# Mutating a minibinder against phosphoglycolate phosphatase

The target is phosphoglycolate phosphatase from Sulfolobus acidocaldarius.

Target sequence: MIRLILTDVDGTLTFDRDTYNIDLDAVDLLRKVEKKGIKVGLVSGNSYPVLRALYTYFGFNGGIVAENGCIVYYDNQLKEVCERVERSLISEFENRFGVKGSWQNQFKVCDFSFYPPILKDEMVKWALDKGLYIKTSGYAVHISKSKRGKAEGVRELIKMHGLDKAEVVGIGDSSTDIEFLEEVGIRVVVGNADESLKSIGDFVMREKSGKAVVEFIKKVITGEINE

Starting binder: SFFDFLAFFNDNEEDLYKFLALAFLLRGKGLSKEETVERIEKALPDVDPDLIREFVDSMFDNDPRFPER

Predicted structure:
Amino acid sequence: MIRLILTDVDGTLTFDRDTYNIDLDAVDLLRKVEKKGIKVGLVSGNSYPVLRALYTYFGFNGGIVAENGCIVYYDNQLKEVCERVERSLISEFENRFGVKGSWQNQFKVCDFSFYPPILKDEMVKWALDKGLYIKTSGYAVHISKSKRGKAEGVRELIKMHGLDKAEVVGIGDSSTDIEFLEEVGIRVVVGNADESLKSIGDFVMREKSGKAVVEFIKKVITGEINE
Amino acid sequence: SFFDFLAFFNDNEEDLYKFLALAFLLRGKGLSKEETVERIEKALPDVDPDLIREFVDSMFDNDPRFPER
Repeated sequence: MIRLILTDVDGTLTFDRDTYNIDLDAVDLLRKVEKKGIKVGLVSGNSYPVLRALYTYFGFNGGIVAENGCIVYYDNQLKEVCERVERSLISEFENRFGVKGSWQNQFKVCDFSFYPPILKDEMVKWALDKGLYIKTSGYAVHISKSKRGKAEGVRELIKMHGLDKAEVVGIGDSSTDIEFLEEVGIRVVVGNADESLKSIGDFVMREKSGKAVVEFIKKVITGEINE
Repeated sequence: SFFDFLAFFNDNEEDLYKFLALAFLLRGKGLSKEETVERIEKALPDVDPDLIREFVDSMFDNDPRFPER
């Protein structure tokens, strides 16, 4: 029995992977599944304040996993599950490599994002010397002290609900969602997702991004997916 | 930090979350910087408009999906 649906935002709730435009039909249907006793949460690389704003105005109550797993919010509890990165290191990275930090970095403590999304060998060497993990998502370079990405935060959120992973759905679009989806019992992958993510999906939707969310949630509401 | 940013909103979390939701959703729909600022100013008349503009500029300028201008 499904009790919790966790969804990514960018590329999953948007109309496509190249836009920030939120598919509000997907949001509306997600809000309606809560009438069936299913809570909805967000899992994302975005900062906690941004996700909290969206979460609040979308009317979701399943919690938030922010900063690629490092920050977890549910039931008025806010937890940091990763070690913080010193801001002096973030400033050093920006200055040394001439990159731009994400506007959301001012709200972050654990997982920082930079543009352009190009990972150079000297950046990797620098991060290793500083005890940091660094990667590119194709949209940004990410720096953190967390090896497991979204998985650690997702596991903590499920624990805060007191649920078995078999009761949890995850919806994603990116290879960076692999570890997230490995922590849930039902893996939903949008039609425009990375092939590596599709390969582990229990449901690979025909539609793209937000329309795929609509497609899946209709099946939940009608009882076509009830196990 | 979150608390430093909250101070720009006179420690009013409701206004902060309204601002972030509007900024995120309006930019996502493809509004210009000027249109985004205008709508946020109307929704949050007690917030300093110079601070709204400065933040929106930062939001557009630091994201490769949008022009720096």

All structures and binding outcomes here are computed predictions, not measurements.

## 1. What do F24W, G28E and K29H do?

Prediction: The design ranks far worse than the starting binder, our first baseline.

In the baseline's helix 2, Phe24 rests against target Ile22, Val50 and Leu54, while Gly28 shares a backbone hydrogen bond with target Asn21, which Lys29 grazes. The mutant cannot be placed reliably. Larger side chains may crowd this close approach, but no single mutation can be blamed.

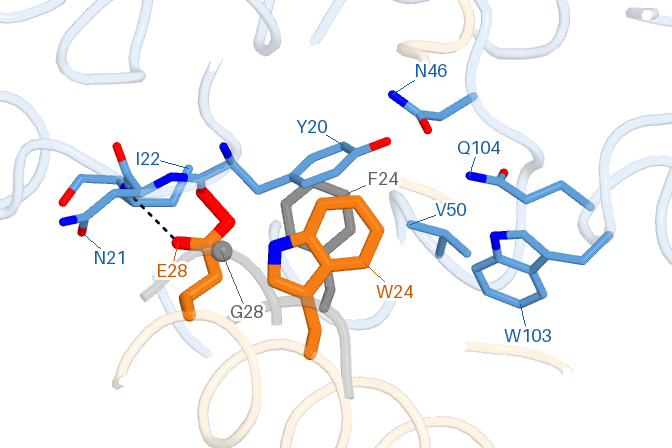
F24W and G28E (old side chains gray, new orange) with target Asn21, Ile22 and Val50 (blue). Only one of the repeated predictions is pictured each time, with dashes for its possible hydrogen bonds; the text counts only contacts that most of the models share.

## 2. How do Y17F, K29R, F55M and N62R fare?

Prediction: They rank about level, so the baseline stays.

In helix 4, Arg62 gains a salt bridge to target Glu94, but Met55 gives up phenylalanine's packing against target Trp103 and Phe107. In helix 2, Phe17 loses target Pro49, and position 29 remains peripheral. Gains and losses may cancel.

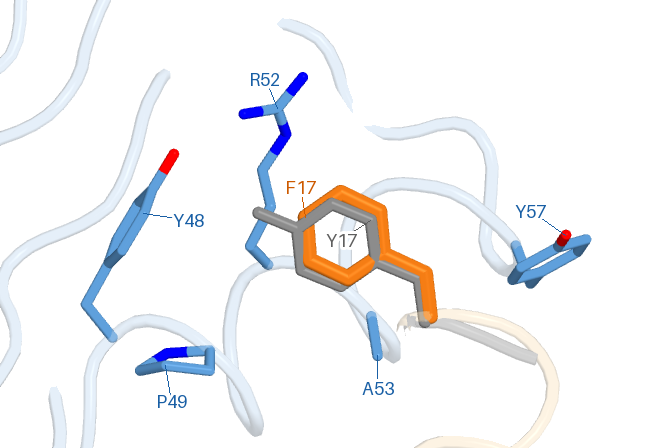
Y17F with target Pro49, Arg52 and Ala53.

## 3. What about S1Q, K18F, R27I and D63V?

Prediction: This set comes out far behind the baseline.

Beforehand, binder Ser1 shares a backbone hydrogen bond with target Gln106, Lys18 and Arg27 lean on target Tyr57 and Tyr20 respectively, and Asp63 makes only glancing contact. The mutant has no dependable pose, leaving the cause open.

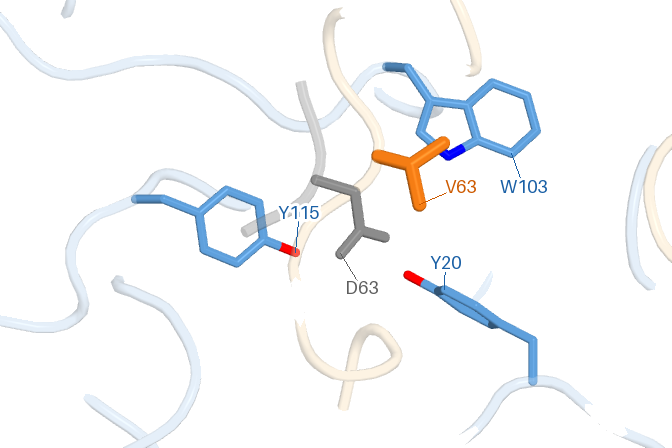
D63V with target Tyr20, Trp103 and Tyr115.

## 4. Where do K18F, P64F, R65L and E68H lead?

Prediction: The design ranks worse.

Binder Phe18 keeps the contact with target Tyr57. In the tail, Phe64 adds target Lys100, Leu65 meets target Tyr20 and Tyr139, and position 68 stays unengaged. However, the binder shifts and loses backbone hydrogen bonds to target Gln106 and Asn21, which may outweigh the added packing.

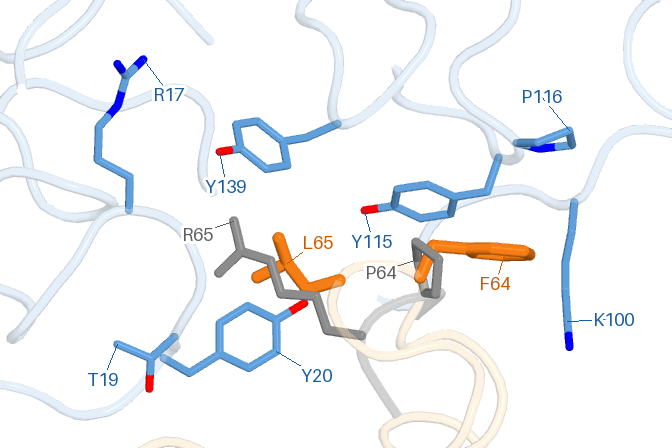
P64F and R65L with target Tyr20, Lys100, Tyr115 and Tyr139.

## 5. What follows from S1N, Y17L and R65V?

Prediction: The ranking hardly moves, and the baseline stays.

Binder Asn1 keeps the bond to target Gln106, which needs only backbone atoms. Leu17 trades target Pro49 for Thr56 while holding Arg52 and Ala53, suggesting that a ring is optional here. Val65 loses only marginal contacts.

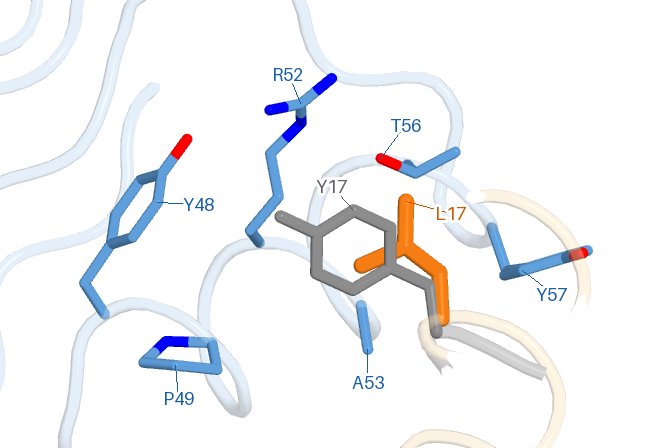
Y17L with target Pro49, Arg52, Ala53 and Thr56.

## 6. What happens with L6S, F9W and F24L?

Prediction: The design ranks better and becomes the baseline.

Binder Leu24 keeps target Val50 and Leu54 but releases Ile22. Positions 6 and 9, in helix 1, have no lasting contact before or after. The pose shifts, bringing binder Phe3 onto target Ile71, Leu78 and Glu80. A smaller residue at 24 may let helix 2 settle differently, though its effect is not isolated.

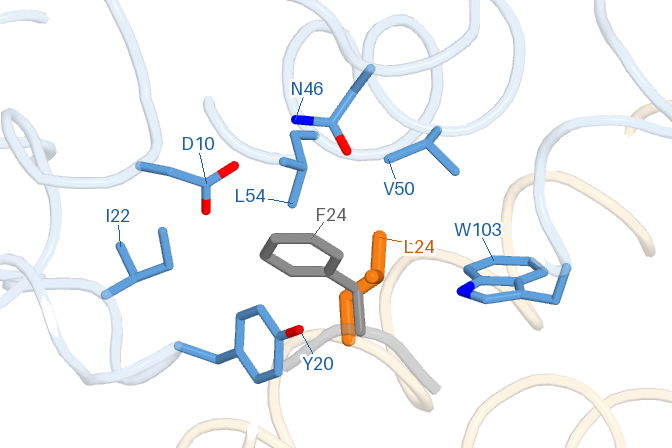
F24L with target Ile22, Val50 and Leu54.

## 7. Does A7E matter?

Prediction: It roughly ties with the baseline and is not kept.

Neither alanine nor glutamate at this helix 1 position engages the target. Nearby, binder Phe2 replaces Phe3 against target Ile71 and Leu78, apparently an even exchange.

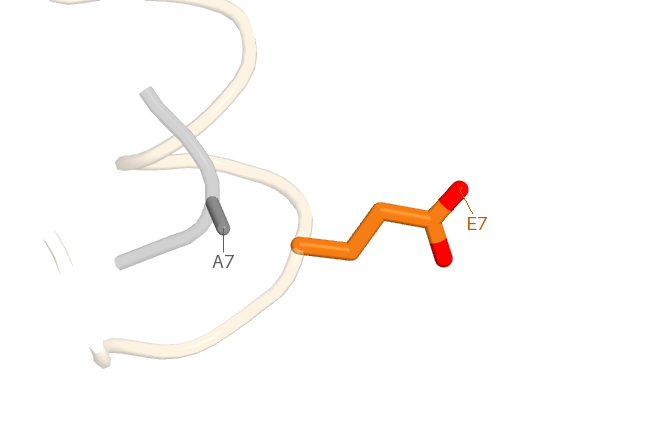
A7E, with no target residue near enough to draw.

## 8. How do F2L, K29H, R65W and R69Y compare?

Prediction: The mutant is expected to bind more weakly.

Binder positions 2 and 29 make little contact either way. Trp65 keeps target Tyr20 and swaps Tyr139 for Asp10 and Asn46. The previously free position 69 now reaches target Arg17, Tyr139 and Ser174. These added contacts do not explain the decline, although removing two positive charges from the tail might contribute.

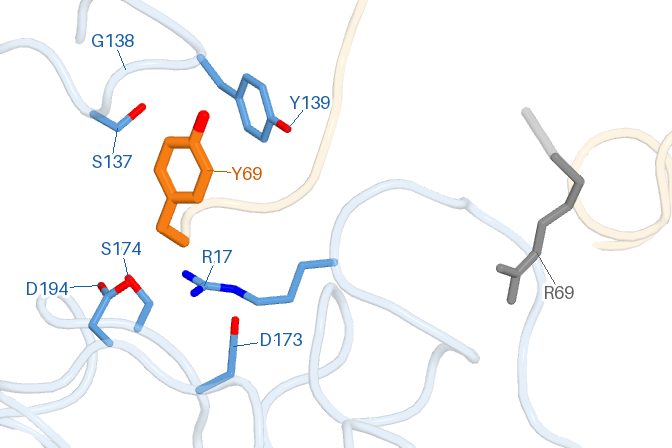
R69Y, with the old binder laid onto the new pose, beside target Arg17, Tyr139 and Ser174.

## 9. What comes of F3M, L20W and R65T?

Prediction: The design ranks far worse.

In the baseline, Leu20 of helix 2 nestles against target Pro49, Val50 and Trp103, where tryptophan may be too large. The other mutations replace Phe3, which lies on the target's Ile71 patch, and Arg65, which lies on target Tyr20 and Tyr139. With no reliable mutant pose, any could be responsible.

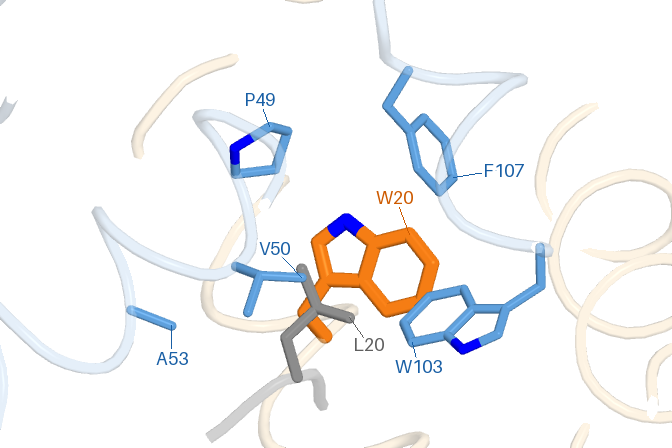
L20W with target Pro49, Val50 and Trp103.

## 10. What do L16F, F19I, R27G and F66L change?

Prediction: They come out ahead, and all four enter the baseline.

Unlike leucine, Phe16 in helix 2 reaches target Pro49 and Phe107, whose rings suit an aromatic partner. Gly27 gives up target Tyr20, while positions 19 and 66 have little or no contact either way. The binder shifts: Phe3 leaves its patch, and Phe5 meets target Trp103 and Gln106. Phe16 is a plausible but unproven contributor.

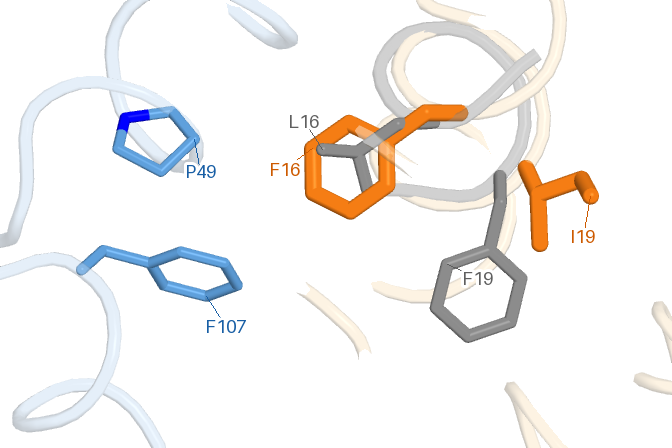
L16F and F19I with target Pro49 and Phe107.

## 11. What does the reversion W9F do?

Prediction: It ranks worse, so Trp9 stays.

In the current baseline, Trp9 lies against target Tyr48, Pro49 and Phe107. Phenylalanine loses these contacts and the pose moves, suggesting that helix 1 needs the larger indole ring to reach this patch.

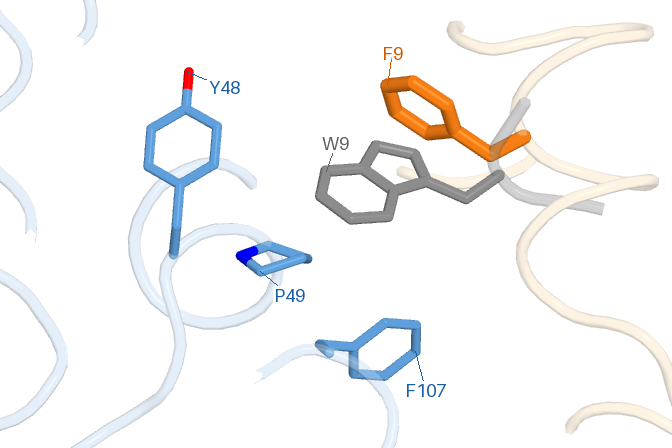
W9F with target Tyr48, Pro49 and Phe107.

## 12. What does the reversion S6L do?

Prediction: It falls far behind, so Ser6 stays.

Binder Ser6 only brushes target Gln106 and Phe107, whereas leucine presses against Phe107. Binder Phe5 loses target Trp103 and Gln106 as the binder's Phe2 and Phe3 move in. The cost may lie in that rearrangement more than in leucine itself.

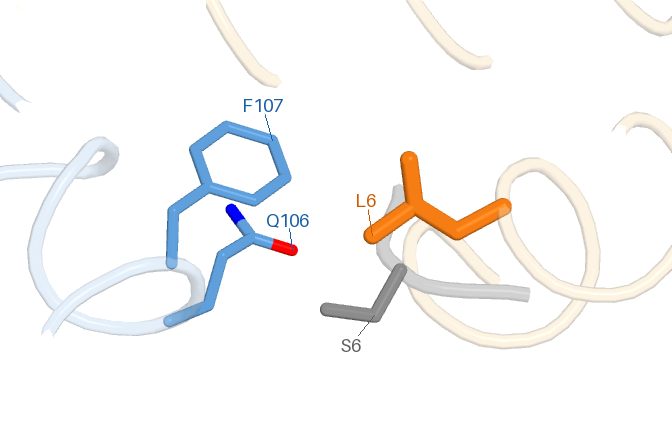
S6L with target Gln106 and Phe107.

## 13. How does Y17L fare alone?

Prediction: It ranks about the same and is not kept.

Binder Leu17 holds target Arg52 and Ala53 but loses Pro49, while binder Glu13 gains a salt bridge to Arg52. As in step 5, a smaller hydrophobic residue seems sufficient.

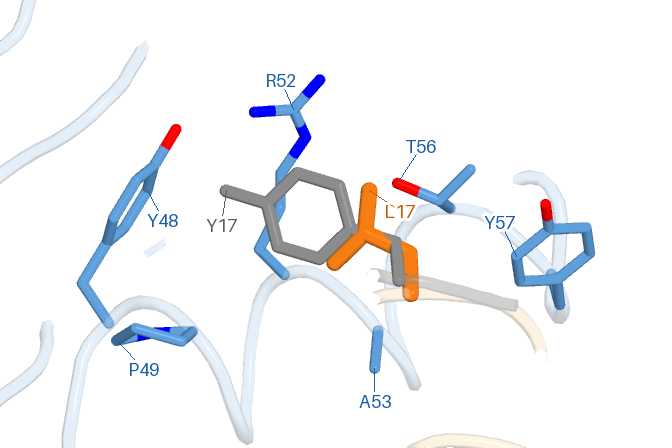
Y17L with target Pro49, Arg52 and Ala53.

## 14. Does L31M make a difference?

Prediction: The mutant is predicted to bind more tightly and becomes the baseline.

This loop position has no lasting target contact with either side chain, so the effect is probably indirect. Binder Lys29 now hydrogen-bonds to target Asn21 and the Ile22 backbone, while Gly28 loses its bond to Asn21. Binder Ser6 also gains a backbone bond to target Gln106.

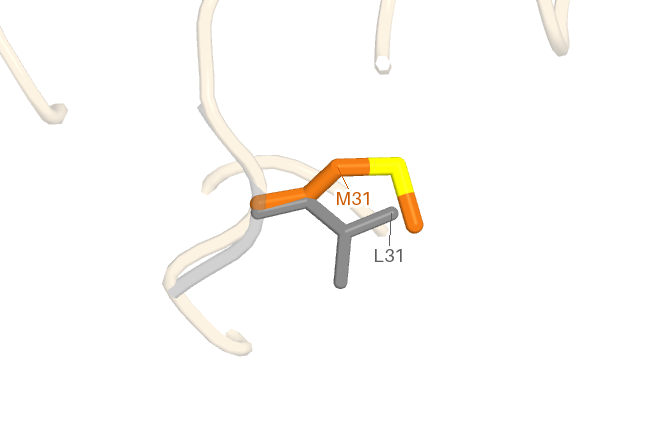
L31M, with no target residue near enough to draw.

## 15. What is the effect of D63M?

Prediction: It comes out behind the baseline.

In the binder's tail, Asp63 hydrogen-bonds to target Tyr20 and Trp103 and packs against both. Methionine retains only the Tyr20 packing. These aromatic residues carry a hydroxyl and an indole NH, which probably favor a carboxylate partner.

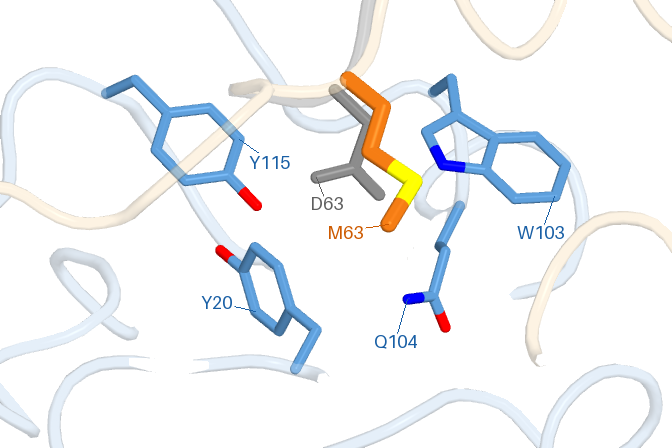
D63M with target Tyr20 and Trp103.

## 16. Where does S6Q land?

Prediction: It lands level with the baseline, which stays.

Binder Gln6 only skims target Gln106 and Phe107, and the backbone bonds from binder positions 5 and 6 to Gln106 disappear. Those bonds seem dispensable here.

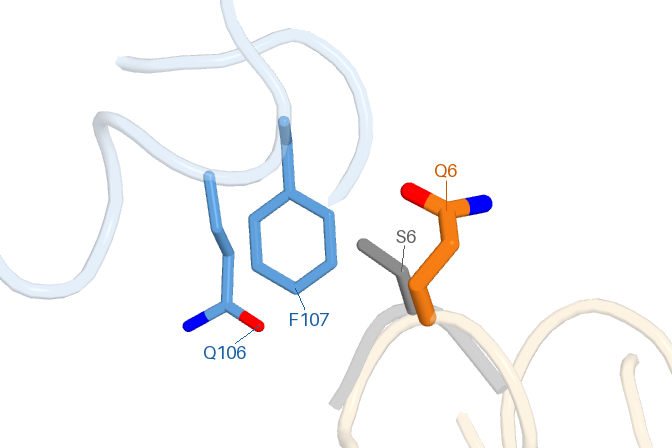
S6Q with target Gln106 and Phe107.

## 17. How does S6L fare on this baseline?

Prediction: The ranking is essentially unchanged, and Ser6 stays.

Leucine again meets target Phe107, where serine had a backbone bond to Gln106. Unlike in step 12, binder Phe5 keeps its packing and loses only its hydrogen bond. The two baselines differ only by L31M, so a substitution's cost can depend on a residue distant in sequence.

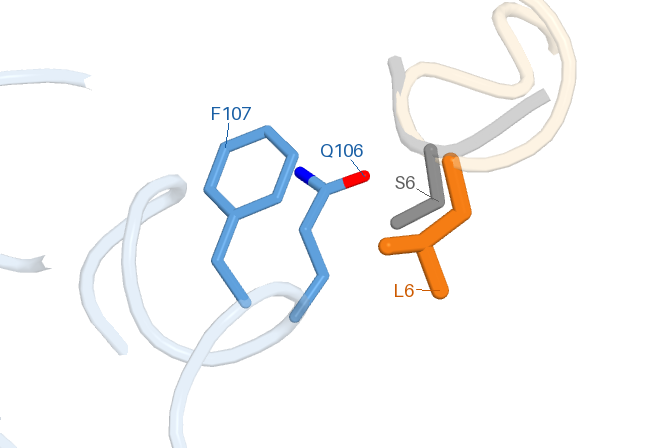
S6L with target Gln106 and Phe107.

## 18. What about D57A, N62S and E68K?

Prediction: They rank about even with the baseline and are not kept.

Binder positions 57 and 68 stay clear of the target. In helix 4, the shorter Ser62 loses asparagine's hydrogen bond to target Lys100, which suggests that this bond is not essential.

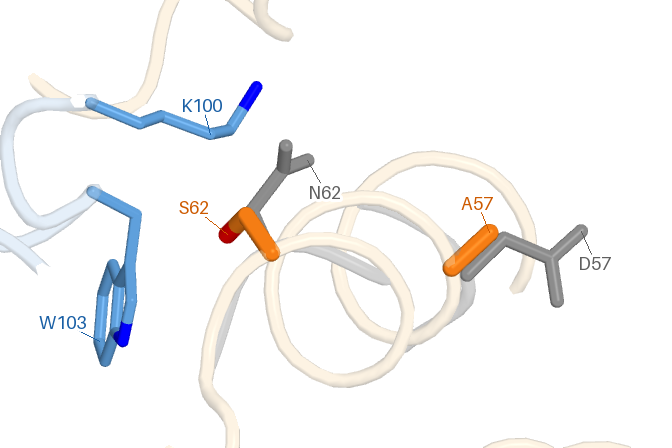
N62S and D57A with target Lys100 and Trp103.

## 19. What do S6Y, W9M, N62D and P64I do?

Prediction: The design ranks far worse, and the baseline stands.

Binder Tyr6 packs against target Gln106 and Phe107 and bonds to their backbone, while Asp62 makes a backbone bond to target Lys100. But Met9 loses target Tyr48, Pro49 and Phe107, Ile64 loses target Tyr115, and the pose shifts. Given step 11, losing Trp9 probably explains part of the drop.

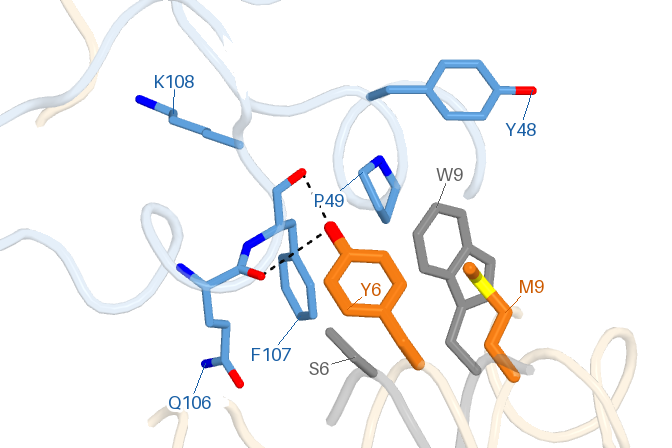
S6Y and W9M with target Tyr48, Pro49, Gln106 and Phe107.

## What this target wants from a binder

The best design comes from step 14 and ranks far better than the start, with a confidently predicted interface. It carries L6S, F9W, L16F, F19I, F24L, R27G, L31M and F66L.

Final binder: SFFDFSAFWNDNEEDFYKILALALLLGGKGMSKEETVERIEKALPDVDPDLIREFVDSMFDNDPRLPER

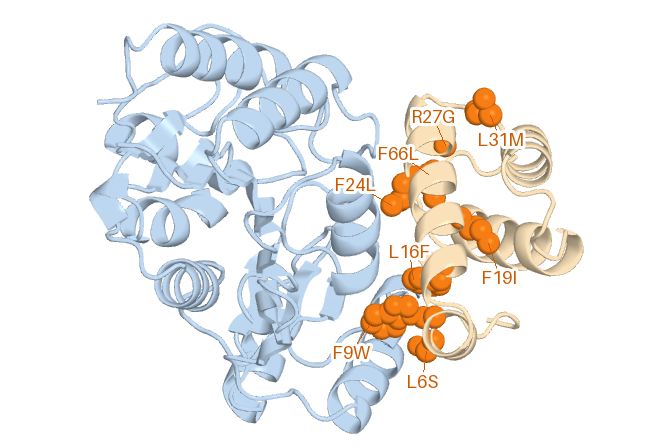
The final complex, with the target pale blue, the binder pale orange and side chains that differ from the start as orange spheres.

The predictions favor aromatic binder residues at 5, 9 and 16, covering target Tyr48, Pro49, Trp103 and Phe107. Tryptophan at 9 has the most direct support. Along helix 2, leucines at 20, 24 and 25 cover a hydrophobic surface including target Val50, Leu54 and Phe58, while position 17 accepts tyrosine or leucine.

Polar contacts complete the modelled interface. Binder Asp63 is favored over methionine beside target Tyr20 and Trp103, Arg65 forms a salt bridge with target Asp10, and Lys29 bonds to target Asn21. Methionine at 31 helps without steady contact of its own.

The predictions argue against shrinking binder Trp9, making position 63 hydrophobic or dislodging Phe5. Tryptophan at 20 or 24 also looks risky, though each appears only alongside other mutations. Extra hydrophobic bulk in the tail can add contacts and still rank worse.